# Nanobody variants against an LprI-like domain

The target is the lysozyme inhibitor LprI-like N-terminal domain-containing protein from Atopomonas.

Target sequence: MRYLFPVLSLVVSTSVHAGALNDCYDRVDTRPAVSQCLSQRLDTAQQEHTALASAALNEARSLDGVTDGRHRAVQRFQQAESAFNQYRQDFCSYTQALLASGNGAEQAALACLIDLTEAHTQRLRNR

Starting nanobody, numbered sequentially: DVQLQASGGGSVQAGGSLRLSCVASQNISSFDVIGWYRQVPGSQRERVALIVLNSPDYAGSVEGRFTISRDNAKNSIYLQMNNLKPEDSAVYYCRARNFDSYWGQGTQVTVSS

Modelled complex:
Amino acid sequence: MRYLFPVLSLVVSTSVHAGALNDCYDRVDTRPAVSQCLSQRLDTAQQEHTALASAALNEARSLDGVTDGRHRAVQRFQQAESAFNQYRQDFCSYTQALLASGNGAEQAALACLIDLTEAHTQRLRNR
Amino acid sequence: DVQLQASGGGSVQAGGSLRLSCVASQNISSFDVIGWYRQVPGSQRERVALIVLNSPDYAGSVEGRFTISRDNAKNSIYLQMNNLKPEDSAVYYCRARNFDSYWGQGTQVTVSS
Repeated sequence: MRYLFPVLSLVVSTSVHAGALNDCYDRVDTRPAVSQCLSQRLDTAQQEHTALASAALNEARSLDGVTDGRHRAVQRFQQAESAFNQYRQDFCSYTQALLASGNGAEQAALACLIDLTEAHTQRLRNR
Repeated sequence: DVQLQASGGGSVQAGGSLRLSCVASQNISSFDVIGWYRQVPGSQRERVALIVLNSPDYAGSVEGRFTISRDNAKNSIYLQMNNLKPEDSAVYYCRARNFDSYWGQGTQVTVSS
């Protein structure tokens, strides 16, 4: 049971099956339309992240209030958000560099930003 | 707290050129996506030209006519608009984004027949 759970989680991960690039290519037929689809989805992913991050920050503030800040929940959340943002930018820049002379480098970068942001938001949702 | 100041709009006859500028209050290399949107009254803002990390991305209606560029030393983003058409008339907004999104105030572009 324990060994099956980690394998099933990795295989069934929505980030592997629901990649933004594939989703947009399934919905529209031209390169400019795919780029528009990706740009709109990044906007949506950012809005969802902002909502969940605001909720998480408010919970951290409440905890620090009742604990006199002894656990520094607000500071630790903000540090985690900052670190994730830097990781996201660096990893997606690396992914884009792998396609530097290939078509669709900007689309791959948009998709990478979306996929990492949506996965991070899901982690915040499930906290 | 990122401020973006857009400029360079104006009136031009069809076939003319304009260059838009946007100056950011902090290092633009810290953003994932920077660029330009436009809006006509009664419509949603539409993507015009972006730099996604290190690659440009253009709307189909402007590809080949518009060129986006940046100057990291000046914290500035530029949009060179050539062969302007009446349908390019809009308020143009610069945007910079990472986890957060920041918009400049618009600059009006008017292209007359």

All structures and binding effects here are computed rather than measured.

## p.Phe99Gln

The binder's CDR3 residue Phe99 rests against target His49, Phe84, Asn85 and Arg88. Is a colleague right that p.Phe99Gln binds more poorly than the starting design, our baseline?

Prediction: No, binding is comparable, and the baseline stands. Gln99 loses Phe84 and Arg88 but reaches target Glu81. New backbone hydrogen bonds from binder positions 98 and 99 may compensate.

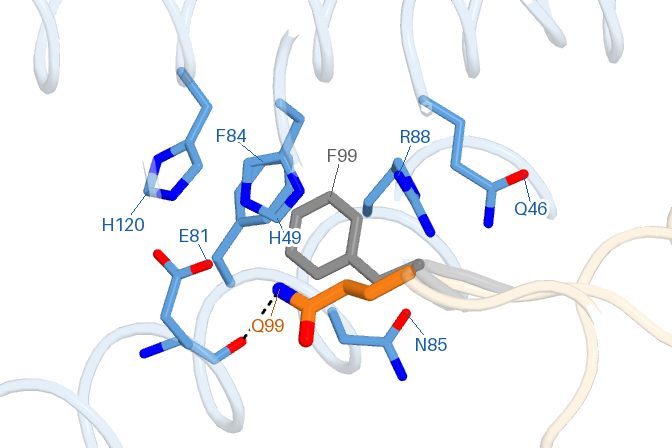
Binder p.Phe99Gln near target His49, Phe84 and Asn85, with the old side chain gray, the new one orange and target residues blue. Throughout, dashed lines are the polar contacts of just the one model drawn; the description keeps to bonds found in a majority of the models.

## p.Asp57Gln

In the binder's CDR2, Asp57 hydrogen-bonds to target Ser35 and lies against like-charged Glu106. Suppose p.Asp57Gln is introduced: what happens to binding?

Prediction: It probably weakens, so Asp57 stays. The model cannot place this variant reliably. A short side chain suited to Ser35 may matter more than relieving charge repulsion.

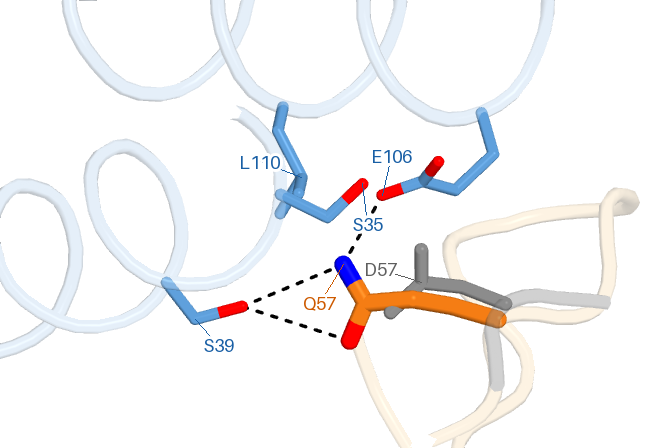
Binder p.Asp57Gln near target Ser35 and Glu106.

## p.Ser55Val

Binder Ser55, in CDR2, hydrogen-bonds to target Gln96 and touches Ala105 and Glu106. Does p.Ser55Val strengthen, weaken or preserve binding?

Prediction: It weakens binding greatly, by this estimate, and is dropped. No dependable binding geometry emerges. Branched, nonpolar valine may fit poorly between polar Gln96 and Glu106.

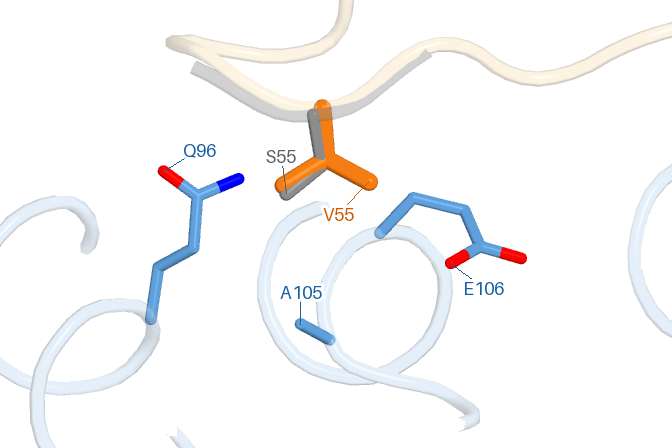
Binder p.Ser55Val near target Gln96, Ala105 and Glu106.

## p.Val52Gly

The binder's CDR2 residue Val52 nestles against target Ala109 and Leu110, its backbone hydrogen-bonding to Gln96. Does p.Val52Gly bind more poorly, as a colleague thinks?

Prediction: Yes, far more poorly, so Val52 remains. The variant's placement is uncertain. Glycine presumably leaves the hydrophobic patch uncovered and loosens the loop.

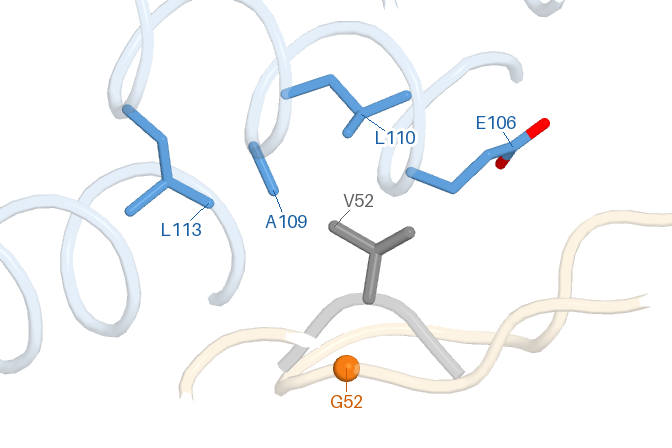
Binder p.Val52Gly, overlaid on the baseline's pose, near target Ala109 and Leu110.

## p.Asp57Phe

Suppose p.Asp57Phe puts a ring where binder Asp57 meets target Ser35 and Glu106. How does binding respond?

Prediction: It likely falls sharply, and the baseline is unchanged. No reliable complex emerges. Phenylalanine cannot keep the hydrogen bond to Ser35 and may crowd this polar site.

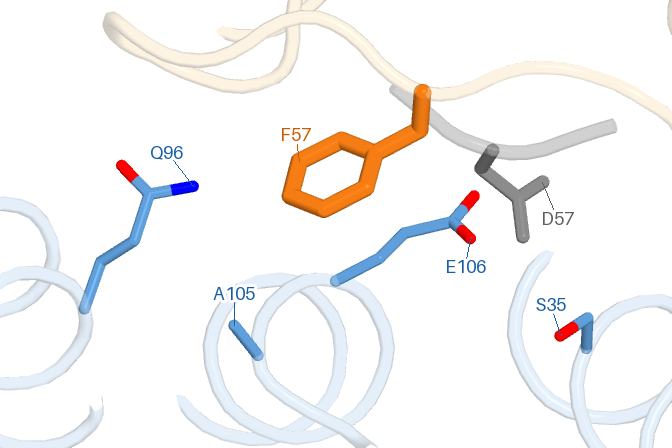
Binder p.Asp57Phe near target Ser35 and Glu106.

## p.Asp32Tyr

Binder Asp32, in CDR1, forms a salt bridge with target Arg88 and touches Leu113. What is your best estimate for p.Asp32Tyr?

Prediction: Binding weakens greatly, so Asp32 is retained. The model finds no convincing fit. Tyrosine removes Arg88's charge partner and adds bulk, and either could be responsible.

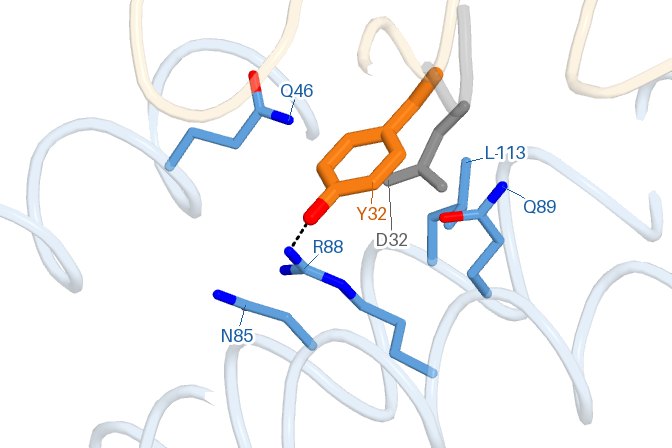
Binder p.Asp32Tyr near target Arg88 and Leu113.

## p.Leu53Phe

The binder's CDR2 residue Leu53 leans on target Cys92 and Ser93. A colleague expects p.Leu53Phe to bind more poorly. Do you agree?

Prediction: No, it binds more strongly and becomes the baseline. Phe53 keeps those contacts and adds target Gln89, Gln96, Ala109 and Leu113, probably filling space that leucine leaves open. Elsewhere, binder Asn98 gains a backbone hydrogen bond to target Gln46, while binder Arg97 loses its bond to the backbone of target Leu42.

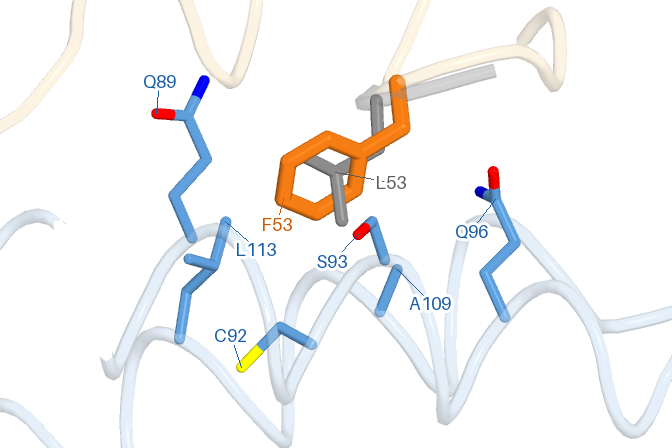
Binder p.Leu53Phe near target Cys92, Ser93, Ala109 and Leu113.

## p.Ser55Asn

Binder Ser55 now hydrogen-bonds to target Gln96 and touches Glu106. Suppose p.Ser55Asn is introduced: what follows?

Prediction: Probably little change in binding, so Ser55 stays. Asn55 touches both residues without the hydrogen bond, and binder Phe53 loses contact with Gln96. That bond thus appears dispensable, and valine's poor showing more likely reflects its shape or nonpolar character.

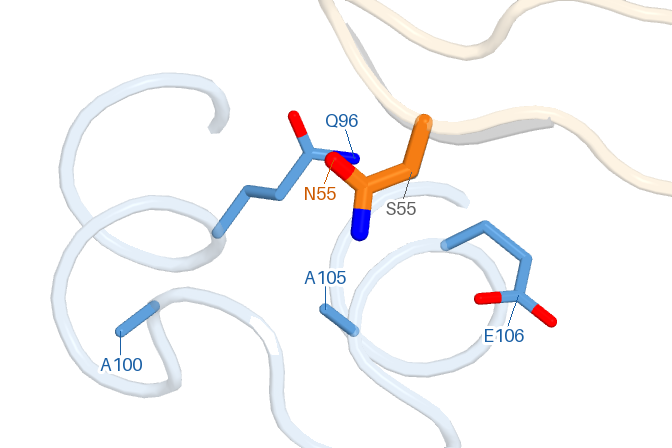
Binder p.Ser55Asn near target Gln96 and Glu106.

## p.Phe99Leu

Binder Phe99 still lies against target His49, Phe84, Asn85 and Arg88, its backbone bonded to Gln46. Does p.Phe99Leu strengthen, weaken or preserve binding?

Prediction: It strengthens binding greatly, by this estimate, and joins Phe53 in the baseline. Leu99 gives up Arg88 but adds a backbone hydrogen bond to Asn85. Binder Asn98 now touches Asn85 and bonds to Arg88 through its backbone. Glutamine allows these bonds too, so leucine's advantage may lie in making them while keeping hydrophobic contact with Phe84.

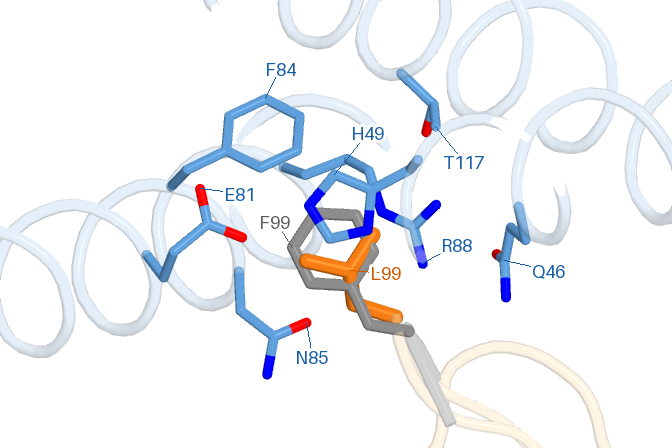
Binder p.Phe99Leu near target His49, Phe84 and Asn85.

## p.Arg97Phe

In the binder's CDR3, Arg97 touches target Leu42 and forms a salt bridge with Asp43. Is a colleague right that p.Arg97Phe binds more poorly?

Prediction: No, it binds more strongly and is carried forward with Phe53 and Leu99. Phe97 lies against target Leu42 and Gln46. Covering this surface apparently outweighs the lost salt bridge, perhaps because binder Arg95 still pairs with Asp43.

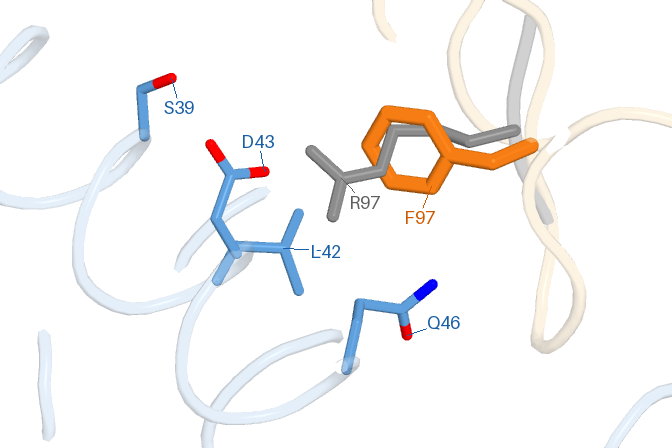
Binder p.Arg97Phe near target Leu42, Asp43 and Gln46.

## p.Asp57Tyr

Binder Asp57 still hydrogen-bonds to target Ser35 beside Glu106. Suppose p.Asp57Tyr introduces a ring bearing a hydroxyl: what happens to binding?

Prediction: It probably weakens severely, and the replacement is discarded. The model cannot position the variant with confidence. Glutamine, phenylalanine and tyrosine are all larger than aspartate, suggesting limited room, though all also remove its charge.

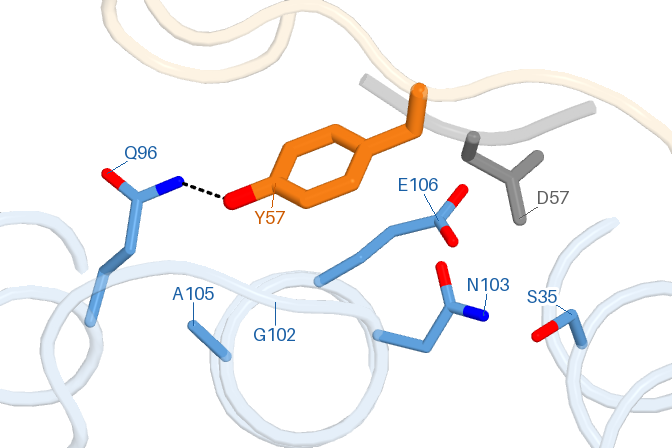
Binder p.Asp57Tyr near target Ser35 and Glu106.

## p.Ser29Tyr

Binder Ser29, in CDR1, only grazes target Gln89. What is your best estimate for p.Ser29Tyr?

Prediction: Binding is preserved, and the baseline stands. Tyr29 likewise just brushes Gln89, suggesting that this position is too peripheral for the ring to contribute.

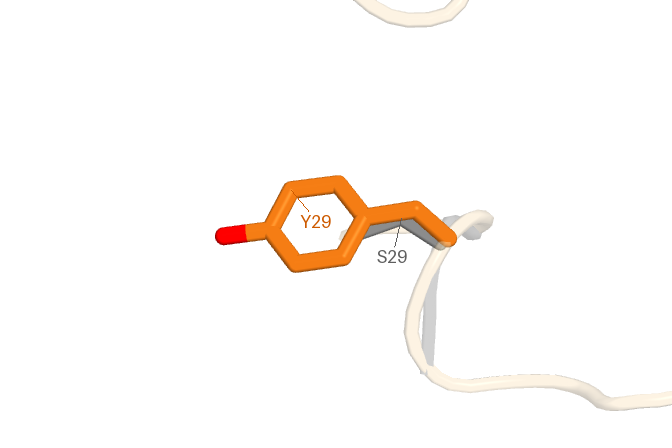
Binder p.Ser29Tyr, with no target residue close enough to be drawn.

## p.Phe31His

The binder's CDR1 residue Phe31 now makes only glancing contact with target Gln89. Does p.Phe31His bind more poorly, as a colleague suspects?

Prediction: Yes, far more poorly, so Phe31 stays. No trustworthy arrangement emerges, and the contacts do not explain the loss. Phenylalanine may support the loop's own shape.

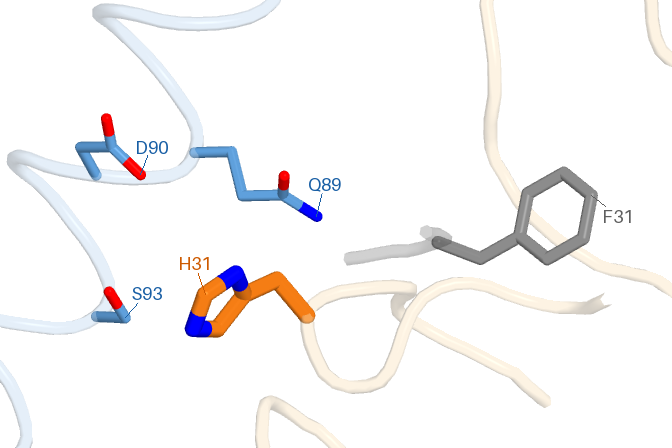
Binder p.Phe31His, overlaid on the baseline's pose, near target Gln89, Asp90 and Ser93.

## p.Phe53Trp

Binder Phe53 fits among target Gln89, Cys92, Ser93, Gln96, Ala109 and Leu113. Suppose p.Phe53Trp enlarges the ring: how does binding respond?

Prediction: It likely weakens greatly, so Phe53 remains. Trp53 keeps most contacts but loses Leu113. Binder Val52 also loses Ala109, and binder Asn54 its backbone hydrogen bond to Gln96. The site seems to have room for more than leucine but less than tryptophan.

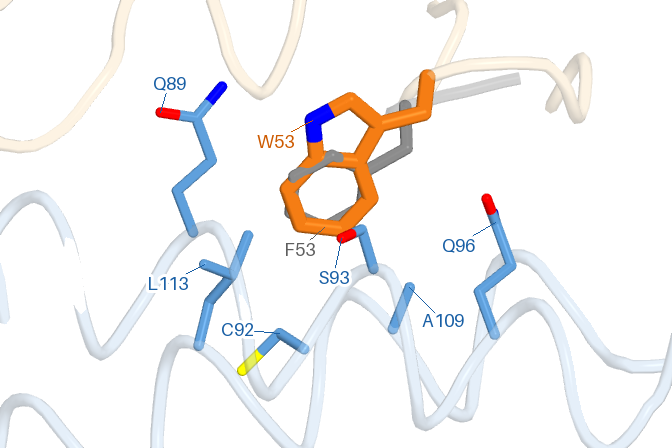
Binder p.Phe53Trp near target Gln96, Ala109 and Leu113.

## p.Val52His

Binder Val52 touches target Glu106, Ala109 and Leu110, its backbone bonded to Gln96. Does p.Val52His strengthen, weaken or preserve binding?

Prediction: It weakens binding greatly, by this estimate, and is not kept. His52 retains only Leu110, and the nanobody shifts. Binder framework residue Arg47 loses target Ser35 and Gln36, and new hydrogen bonds elsewhere do not compensate. Taken with the glycine variant, this suggests a need for a compact hydrophobic side chain.

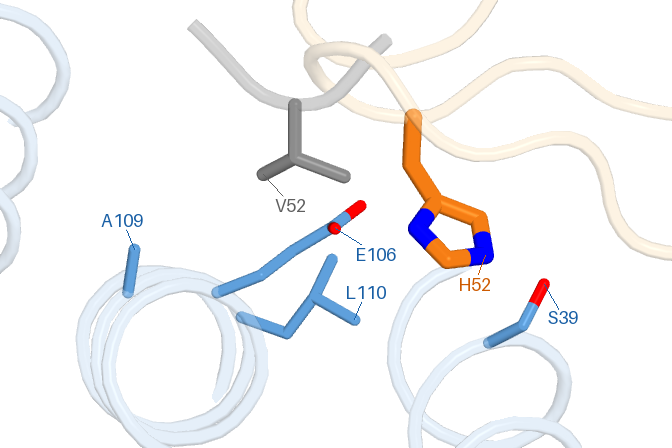
Binder p.Val52His near target Glu106, Ala109 and Leu110.

## p.Arg95Trp

Binder Arg95, in CDR3, forms a salt bridge with target Asp43. A colleague thinks p.Arg95Trp binds more poorly. What is your opinion?

Prediction: Your colleague is right, by a wide margin, so Arg95 stays. The variant's placement is unreliable. With Arg97 already replaced, Asp43 is left without a charge partner, and tryptophan's bulk may also interfere.

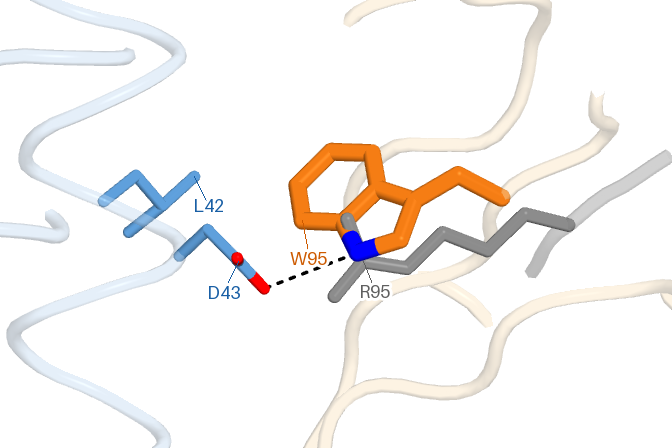
Binder p.Arg95Trp near target Leu42 and Asp43.

## The best design and what the target favors

The best design is p.Leu53Phe/p.Arg97Phe/p.Phe99Leu. It has a confidently modelled interface and is predicted to bind far more strongly than the starting nanobody.

Final sequence: DVQLQASGGGSVQAGGSLRLSCVASQNISSFDVIGWYRQVPGSQRERVALIVFNSPDYAGSVEGRFTISRDNAKNSIYLQMNNLKPEDSAVYYCRAFNLDSYWGQGTQVTVSS

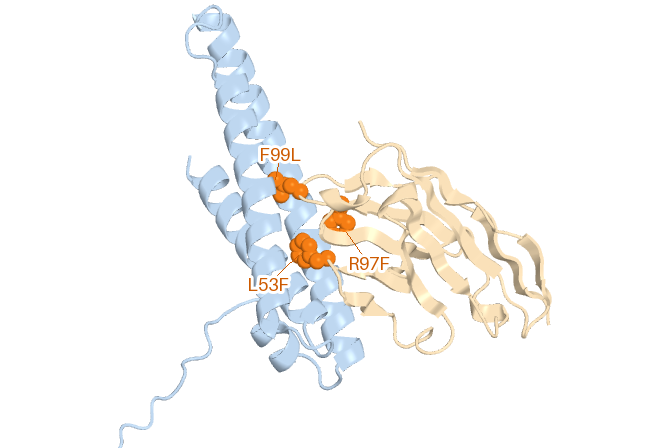
The final complex, with the target pale blue, the binder pale orange and side chains that differ from the start as orange spheres.

The predictions favor closely fitted hydrophobic side chains against the target's helices: binder Val52 at target Ala109 and Leu110, Phe53 between Cys92 and Leu113, Phe97 at Leu42, and Leu99 at His49 and Phe84. They also favor keeping the salt bridges from binder Asp32 to target Arg88 and from binder Arg95 to target Asp43. Backbone hydrogen bonds tie CDR2 to target Gln96, and CDR3 to target Gln46, Asn85 and Arg88.

On the binder, the predictions favor a small polar residue at 55, aspartate at 57 despite the nearby target Glu106, and phenylalanine at 31, while position 29 tolerates serine or tyrosine. They argue against glycine or histidine at 52, tryptophan at 53, valine at 55, larger neutral side chains at 57, histidine at 31, and bulky aromatic rings in place of the charges at 32 and 95.